A minibinder for cobyric acid synthase, substitution by substitution

Target, cobyric acid synthase from Pseudomonadota (possibly one domain of it): MLNVVVPVLPRISNHTDFDPLRLHPQVNLQFIGPGQAIPPADLIILPGSKSVRSDLNYLHNNGWDTAIDRHLRYGGKLMGICGGLQMLGEQVHDPLGLEGAAGSSAGFGLLAMSTVLEAEKQLRNVRGRLTLEDAEVSGYEIHAGVTTGPALEQAAVQLDDGRCDGAQSADGQVLGTYLHGLFESPAACSALLRWAGLANVQSVDYHALRERDIERLADLVEKHLDGPLLRELCGLEAN

Starting minibinder, 70 residues: SREKFLADARQAFVRMLREYQEIARGSDDGDEEIELLLRVGKRTIRLVLRPSDTDEEVAAQFLRAVEELR

Predicted structure:
Amino acid sequence: MLNVVVPVLPRISNHTDFDPLRLHPQVNLQFIGPGQAIPPADLIILPGSKSVRSDLNYLHNNGWDTAIDRHLRYGGKLMGICGGLQMLGEQVHDPLGLEGAAGSSAGFGLLAMSTVLEAEKQLRNVRGRLTLEDAEVSGYEIHAGVTTGPALEQAAVQLDDGRCDGAQSADGQVLGTYLHGLFESPAACSALLRWAGLANVQSVDYHALRERDIERLADLVEKHLDGPLLRELCGLEAN
Amino acid sequence: SREKFLADARQAFVRMLREYQEIARGSDDGDEEIELLLRVGKRTIRLVLRPSDTDEEVAAQFLRAVEELR
Repeated sequence: MLNVVVPVLPRISNHTDFDPLRLHPQVNLQFIGPGQAIPPADLIILPGSKSVRSDLNYLHNNGWDTAIDRHLRYGGKLMGICGGLQMLGEQVHDPLGLEGAAGSSAGFGLLAMSTVLEAEKQLRNVRGRLTLEDAEVSGYEIHAGVTTGPALEQAAVQLDDGRCDGAQSADGQVLGTYLHGLFESPAACSALLRWAGLANVQSVDYHALRERDIERLADLVEKHLDGPLLRELCGLEAN
Repeated sequence: SREKFLADARQAFVRMLREYQEIARGSDDGDEEIELLLRVGKRTIRLVLRPSDTDEEVAAQFLRAVEELR
């Protein structure tokens, strides 16, 4: 079992990024909220955020600097997605005050890069390959800033359109990407879990599982409309 | 016909759930409401959902809306 920890950010976004990990039989996924002890993990994932600087302040004030430092010292892996990628850098700048008062905030300083927040958001489906194992990946990007710095020379993803995305640390323990939905790709998910230390990774076809669940629920909906089975759909059986 | 109603409702549910999942997947606005208008046969139903709803909760909301058509 691989222990994966995700901080519950006050302004967390893109909740479904973690659904493939929740369904993976070899992964123990934990969301850690305010006041909760931060357990030992094999992988910490910083999620997307609607308000990166505010959530970064939350992390600094809730023991995550110390927890992340300890985690990395013991060989743990750390990953950031979108806003979480931005938090891994040196600074996050919001000169236009898009998320509140204009200003800048210190990141975790784990990747030599900084981000300027940007107003425009464009969802785009993309395909590419993770640098890890050259694993096939697909997903979507939502641009919420411009990231620059030498860490980007060690890209995490090579996109099919010729762009590079994200960064990896020189020691290989820290990885970040703007790409959402990357765990939905079986090859990418397996490569990331192996990187995080999971032995004998079982490949999970998340899309097939999701389609099977849609059909299961459709059958239950049809059955209910043919009779009174609403309690069964809500986890209770009709009498 | 009862069989046609069941087939129309089932088809609408599958399309709705796929659309809901794609919208929720792409959402960066946290847990803000998702409004869907769906056709079931010749009738239209309205659902107000959230990215944090489970698929079971979504199915239950769909059922309540369809029961109001009958």

Cobyric acid synthase is an enzyme of cobalamin (vitamin B12) biosynthesis. The site on it is built mainly around a helical stretch from R210 to L225, which offers two kinds of surface. One is acidic, with E211, E215, D219 and E222; the other is greasy, with I214, L217, A218, V221 and L225. Around it lie the target's H15 and T16, the loop residues R11 to N14, K50, Y140 and I142, and the segment from D226 to L236.

The binder meets this surface with two helices and some loop residues. On its first helix, R10 forms salt bridges with the target's E215, D219 and E222, R18 pairs with E211, and R25 pairs with E184. Between these charges, F13, V14 and L17 cover L217, A218, V221 and I214. On its second helix, F62, L63 and V66 rest on V221, H224 and L225, while E56 pairs with R216. The binder's loop residues S27, D28 and D29 reach N14, K121, I142 and K50.

Structures and binding effects alike are computed here, and nothing has been measured. Each candidate is built from the reference, meaning the best design so far, and replaces it only if it is predicted to bind better.

1. The first candidate carries R25W + E56L. In the reference, binder R25 lies against the target's Y140 and forms a salt bridge with E184, and its backbone hydrogen-bonds to Y140. Binder E56, on the second helix, forms a salt bridge with R216. The pair of substitutions is computed to be unfavorable, and the reference stays as it was. W25 still stacks against Y140 and hydrogen-bonds to E184, but it has no charge to offer that acid. L56 makes only slight contact with L220, and binder E22 also loses its salt bridge with R210. The likely reason is the loss of charge pairing, though the two substitutions cannot be judged separately.

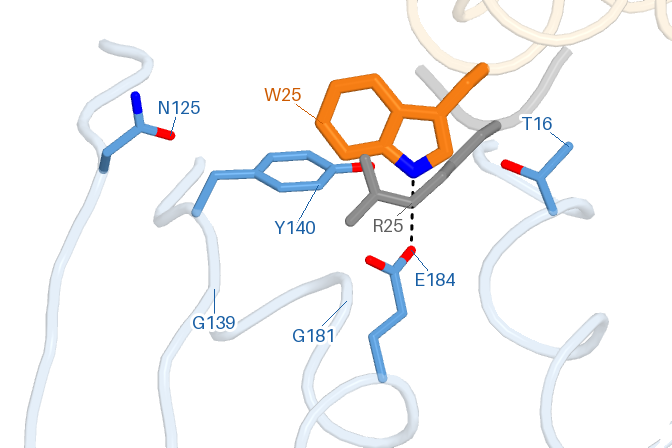
Close-up of R25W, with the old side chain in gray, the new one in orange and target residues T16, N125, G139, Y140, G181 and E184 in blue. Here and below, any dashes link polar atoms that lie close in one sampled model; the text counts only contacts that most of the models share.

2. The next candidate is E56D, which shortens the acid on the second helix by one carbon. E56 is the binder residue that pairs with the target's R216. The modelled interaction is essentially unchanged, so the reference is kept. D56 still forms the salt bridge with R216, while binder R2 and L6 pick up contact with L230 and F5 with L233. Since both side chains carry the same negative charge, it is reasonable to infer that the charge matters more here than the length.

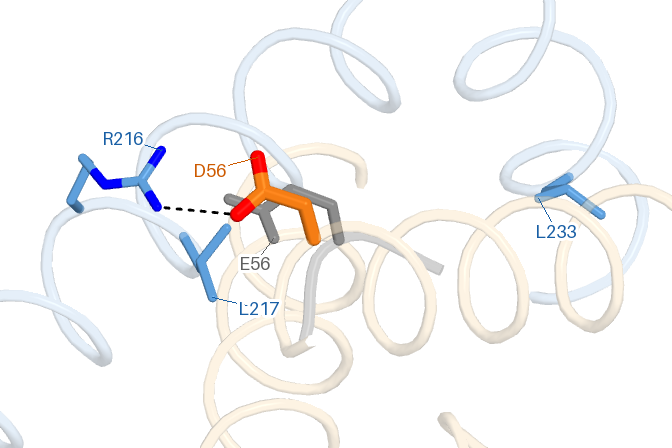
Close-up of E56D, with target residues R216, L217 and L233.

3. D55S changes the neighboring position, near the start of the second helix. D55 sits against the target's L217, an oily side chain that gives an acid nothing to pair with. With serine there, the modelled interaction gets stronger, and D55S is carried forward into the new reference. S55 itself touches the target only lightly, near R22, D213 and L217. Elsewhere, binder S52 now meets H15, and E56 adds contact with L217. A plausible reason is that a small neutral side chain no longer holds a negative charge against a leucine and close to the acidic D213.

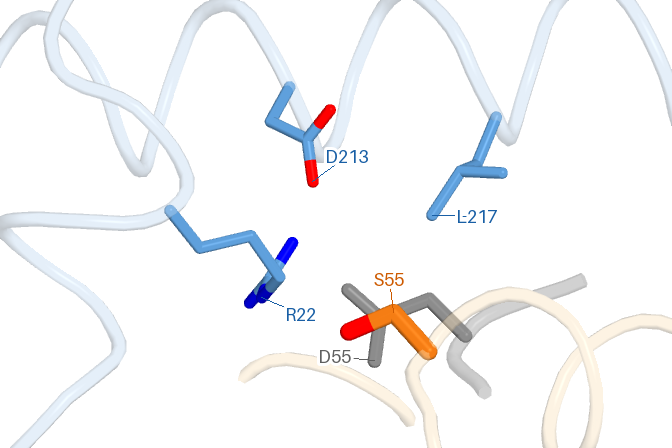
Close-up of D55S, with target residues R22, D213 and L217.

4. S52D places an acid in the loop just before the second helix. In the reference, binder S52 rests against the target's H15. The substitution is computed to be unfavorable, and S52 stays. D52 still rests against H15, so the listed contact is the same before and after. The contacts do not explain the result.

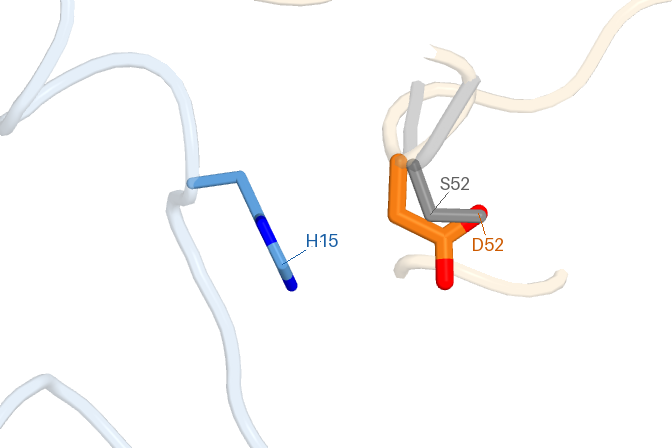
Close-up of S52D, with target residue H15.

5. L6I swaps one oily side chain for another of equal size near the start of the first helix. L6 covers the target's L225 and D226. The computed effect is close to neutral, and the reference does not change. I6 keeps both contacts and adds E222. Around it, binder R2 and R70 gain side-chain hydrogen bonds to the backbone of D226 and L225, and R2 no longer sits near the like-charged R231. The simplest inference is that this spot needs a medium-sized hydrophobic residue and is indifferent to its branching.

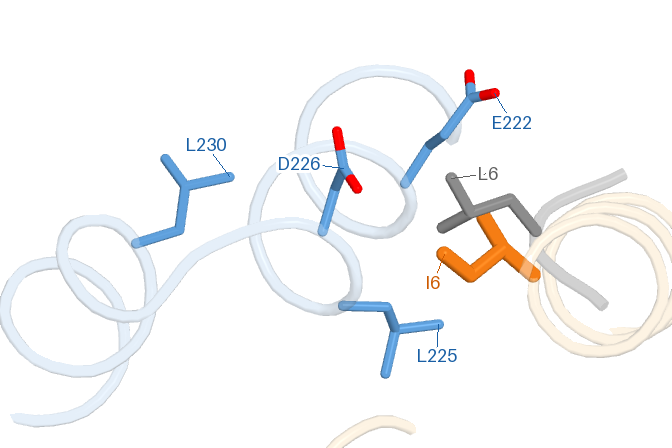
Close-up of L6I, with target residues E222, L225, D226 and L230.

6. L63A trims a leucine on the second helix down to a single methyl group. L63 covers the target's V221, H224 and L225. The modelled interaction gets weaker, and leucine is retained. A63 reaches only H224, and the whole binder shifts in its predicted pose, with R10 gaining a hydrogen bond to the backbone of E215. The likely reason is lost hydrophobic surface, since alanine is too small to cover V221 and L225.

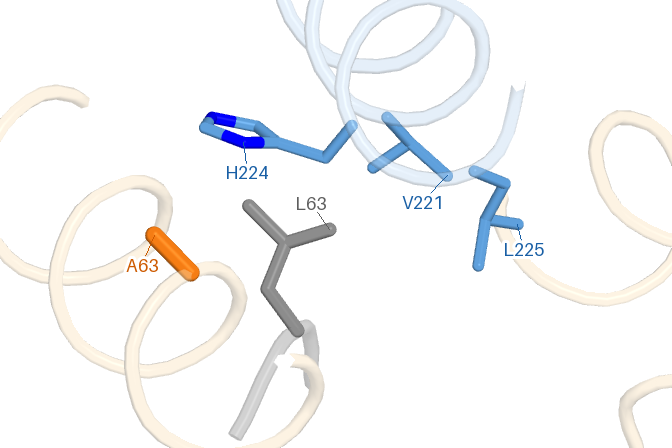
Close-up of L63A, with target residues V221, H224 and L225.

7. F13L replaces an aromatic ring in the middle of the first helix with a smaller aliphatic side chain. F13 lies over the target's L217, A218 and V221. This candidate is predicted to bind less well, so F13 remains. L13 keeps A218 and V221 but gives up L217. Binder L17 picks up L217 instead, while Q21 loses a hydrogen bond to R210. The inference is one of size: leucine is still hydrophobic, but it covers less of this patch than phenylalanine.

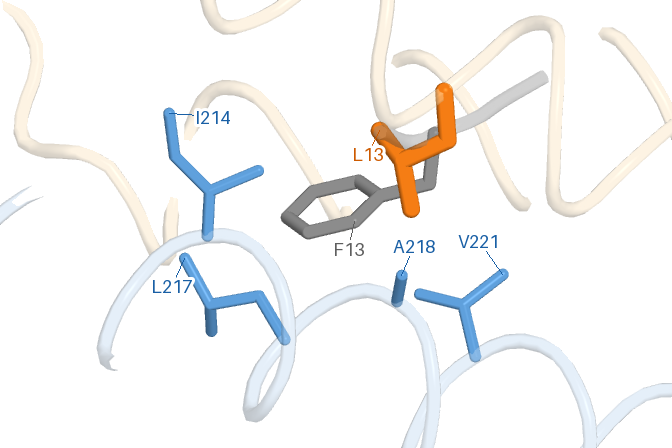
Close-up of F13L, with target residues I214, L217, A218 and V221.

8. S52N + V66A returns to the loop position beside H15 and adds a change on the second helix. S52 rests against the target's H15, and V66 against L225. Together the two are computed to be favorable, and both are carried forward. N52 lies lightly against I12 and H15, and A66 still touches L225. Binder R70 gains a side-chain hydrogen bond to the backbone of L225, while E56 loses its contact with L217. Asparagine can offer more hydrogen bonding than serine without adding a charge, which may help, but this candidate does not show how the gain divides between the two substitutions.

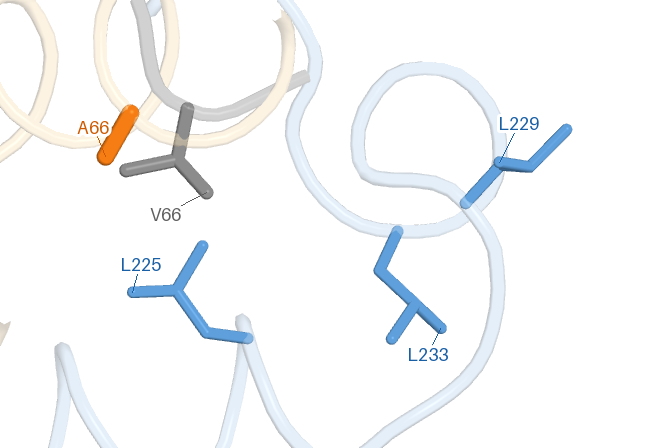
Close-up of V66A, with target residues L225, L229 and L233.

9. R10K + S55A pairs a charge-preserving change on the first helix with the loss of a hydroxyl on the second. R10 forms salt bridges with the target's E215, D219 and E222, hydrogen-bonds to the backbone of E215 and lies along A218 and E222. S55 only grazes R22 and L217. The modelled interaction gets weaker, and neither substitution is kept. K10 holds on to D219 and E222 but loses both links to E215, and A55 lies lightly against D213 and L217. The lost contacts with E215 are the likelier cause, although a contribution from A55 cannot be excluded.

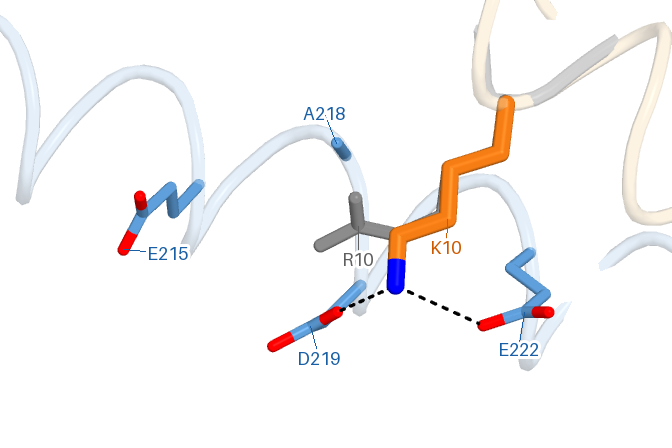
Close-up of R10K, with target residues E215, A218, D219 and E222.

10. R10L + A24P removes the charge at position 10 and puts a proline into the first helix. R10 has the same acidic partners as before, and A24 sits lightly against the target's T16. The pair is computed to be strongly unfavorable, and the reference is unchanged. The model does not settle on a reliable placement for this candidate, so its contacts cannot be read. Proline commonly disrupts a helix and leucine cannot pair with acids, so either substitution could be responsible.

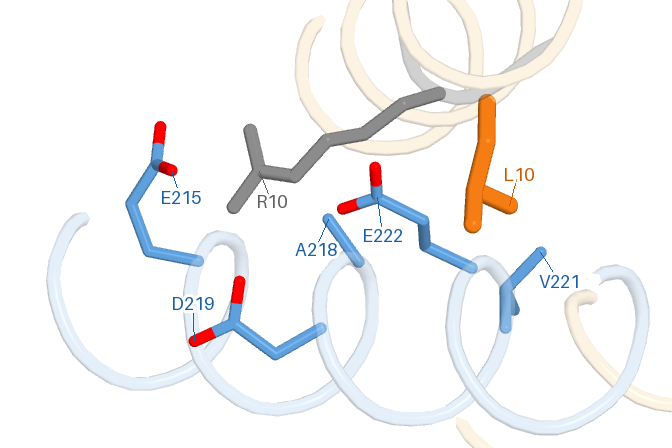
R10L laid onto the earlier design's pose, with target residues E215, A218, D219, V221 and E222.

11. N52S puts serine back at position 52 while leaving A66 in place. N52 lies lightly against the target's I12 and H15. The modelled interaction gets weaker, so asparagine stays. S52 keeps only a light contact with H15. This isolates position 52: with A66 present, asparagine is predicted to serve better than serine, perhaps because its larger polar side chain also reaches I12.

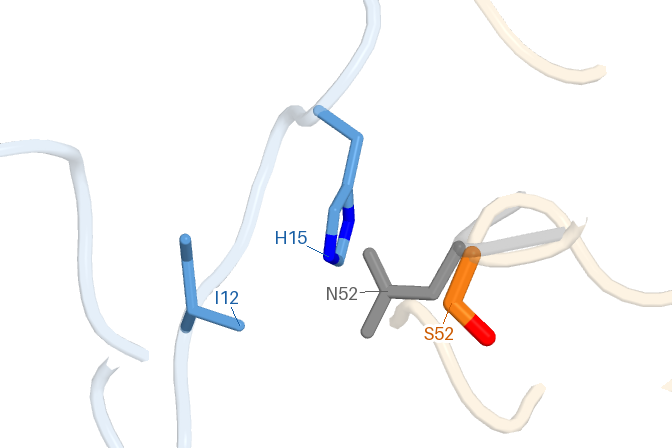
Close-up of N52S, with target residues I12 and H15.

12. R10V tests position 10 alone. R10 is still the binder residue that joins the target's E215, D219 and E222. The substitution is computed to be unfavorable, and arginine is kept. V10 touches only E222, and every salt bridge at this position is gone. A short, uncharged side chain facing three acids is the probable reason.

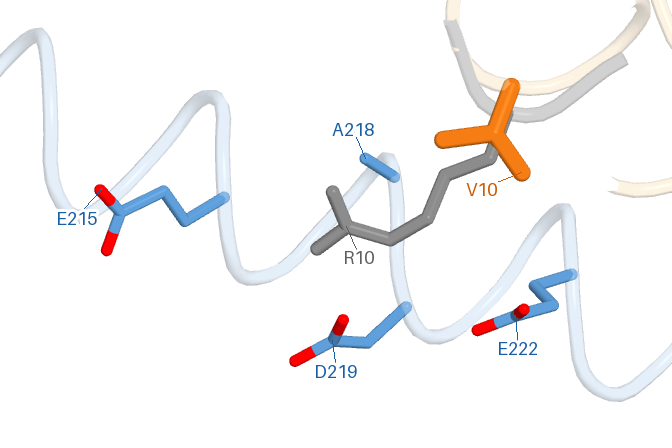
Close-up of R10V, with target residues E215, A218, D219 and E222.

13. D28Y puts a large aromatic residue in the loop that follows the first helix. D28 rests against the target's I142. The candidate is predicted to bind less well, and D28 remains. Y28 swings to a different set of neighbors, S13, K50 and E120, and its side chain hydrogen-bonds to the backbone of S49. Binder Q21 also gains contact with I214. On contacts alone this looks like a gain, so they do not account for the result.

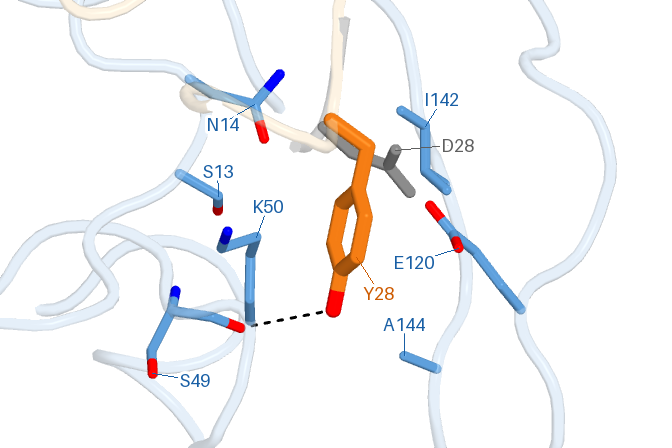
Close-up of D28Y, with target residues S13, N14, S49, K50, E120, I142 and A144.

14. G26Y brings the same kind of side chain to the end of the first helix. G26, with no side chain of its own, only skims the target's L123 and I142. Here the modelled interaction gets stronger, and G26Y joins the reference. Y26 lies against L123 and Y140, and binder D29 now forms a salt bridge with R11. The likely reason is that an aromatic ring covers hydrophobic and aromatic surface that glycine left open.

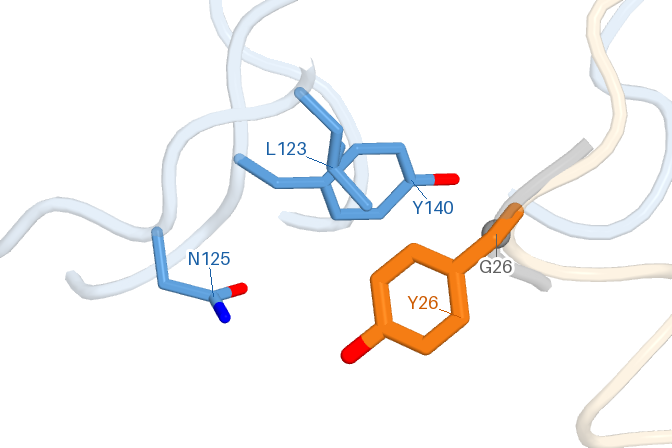
Close-up of G26Y, with target residues L123, N125 and Y140.

15. F62L makes on the second helix the same exchange that F13L made on the first. F62 sits on the target's V221. The modelled interaction gets much weaker, and phenylalanine stays. L62 still touches V221, but the binder shifts in its pose. Binder D29 and D31 lose their salt bridges with R11, and N52 loses its hydrogen bond to the backbone of I12. The direct contact at V221 does not explain so large a drop; the smaller side chain may instead fail to hold the pose that those loop contacts depend on.

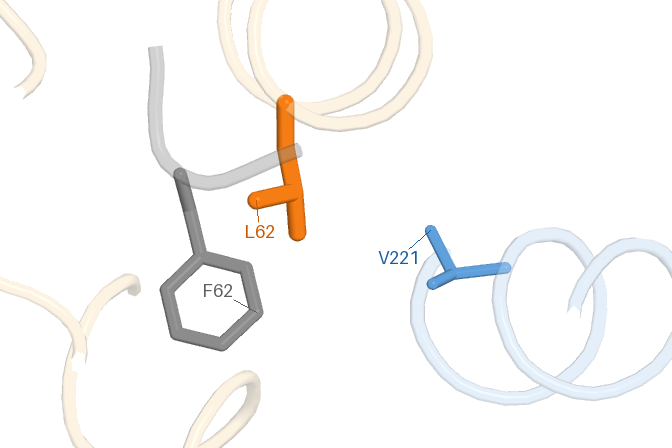
Close-up of F62L, with target residue V221.

16. R18K + D29Q changes one charged residue on the first helix and another in the loop. R18 forms a salt bridge with the target's E211; D29 pairs with R11 and lies against K50. Together they are computed to be strongly unfavorable, and both are dropped. K18 keeps the salt bridge with E211 and adds contact with I214. Q29 still lies against K50 but loses R11, and binder R10 loses its hydrogen bond to the backbone of E215. A neutral glutamine cannot form a salt bridge with R11, which may be part of the cause, but the two substitutions are not separated.

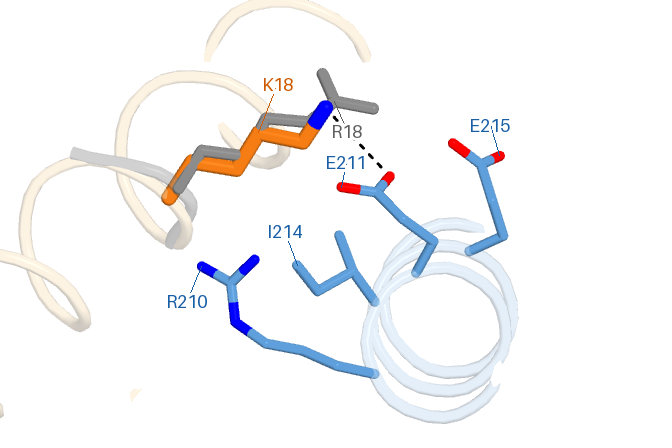
Close-up of R18K, with target residues R210, E211, I214 and E215.

17. E56R reverses the charge at position 56. E56 pairs with the target's R216. The modelled interaction gets weaker, and glutamate is kept. R56 finds no lasting contact on the target. The natural inference is that two positive side chains repel, where glutamate and R216 attract.

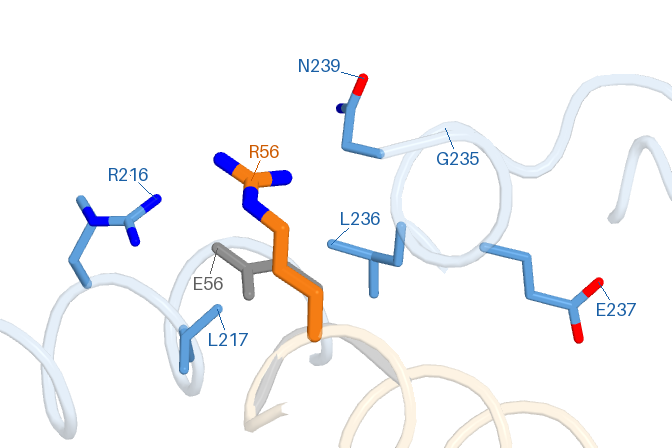
Close-up of E56R, with target residues R216, L217, G235, L236, E237 and N239.

The best design overall is therefore the reference set by G26Y, which also carries D55S, S52N and V66A. Its modelled interaction is much stronger than that of the starting design, and its predicted interface is confident.

Final minibinder: SREKFLADARQAFVRMLREYQEIARYSDDGDEEIELLLRVGKRTIRLVLRPNDTSEEVAAQFLRAAEELR

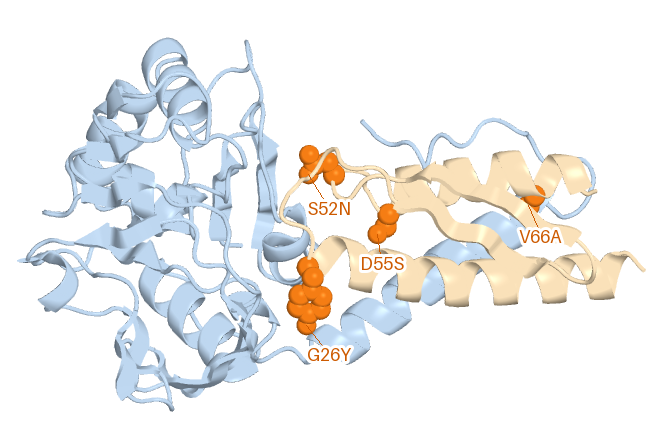
The whole final complex, with the target in pale blue, the binder in pale orange and the side chains that differ from the start as orange spheres.

What the predictions favor for this target is a binder that answers its acids with positive charge and covers its greasy helix with large hydrophobic side chains. Position 10 is best served by arginine, facing E215, D219 and E222: valine alone weakens the modelled interaction, and lysine and leucine also fare worse, though each came with a second substitution. Position 56 calls for an acid opposite R216. Glutamate and aspartate are predicted to be equivalent, arginine is unfavorable, and leucine did poorly alongside R25W.

Positions 13 and 62 favor phenylalanine over leucine, most sharply at 62, and position 63 favors leucine over alanine. Position 6 accepts leucine or isoleucine. Position 26 gains from an aromatic ring over L123 and Y140, but the same ring two residues later, at 28, does not help, so bulk in this loop has to be placed with care.

Near H15 and I12, position 52 favors a neutral asparagine over serine, and aspartate was worse than serine in an earlier background. Position 55, beside L217, prefers serine to aspartate. Alanine at 66 is acceptable in a strong design, but its own contribution is unknown. Arginine at 18 and 25 and aspartate at 29 have suitable partners in E211, E184 and R11, though they were changed only in combination, so their individual weight remains open. What to avoid is an uncharged residue facing the acidic cluster, a positive one facing R216, and smaller side chains where the binder covers V221 and its neighbors. A proline within the first helix is also a risk on general grounds, though its effect was never isolated here.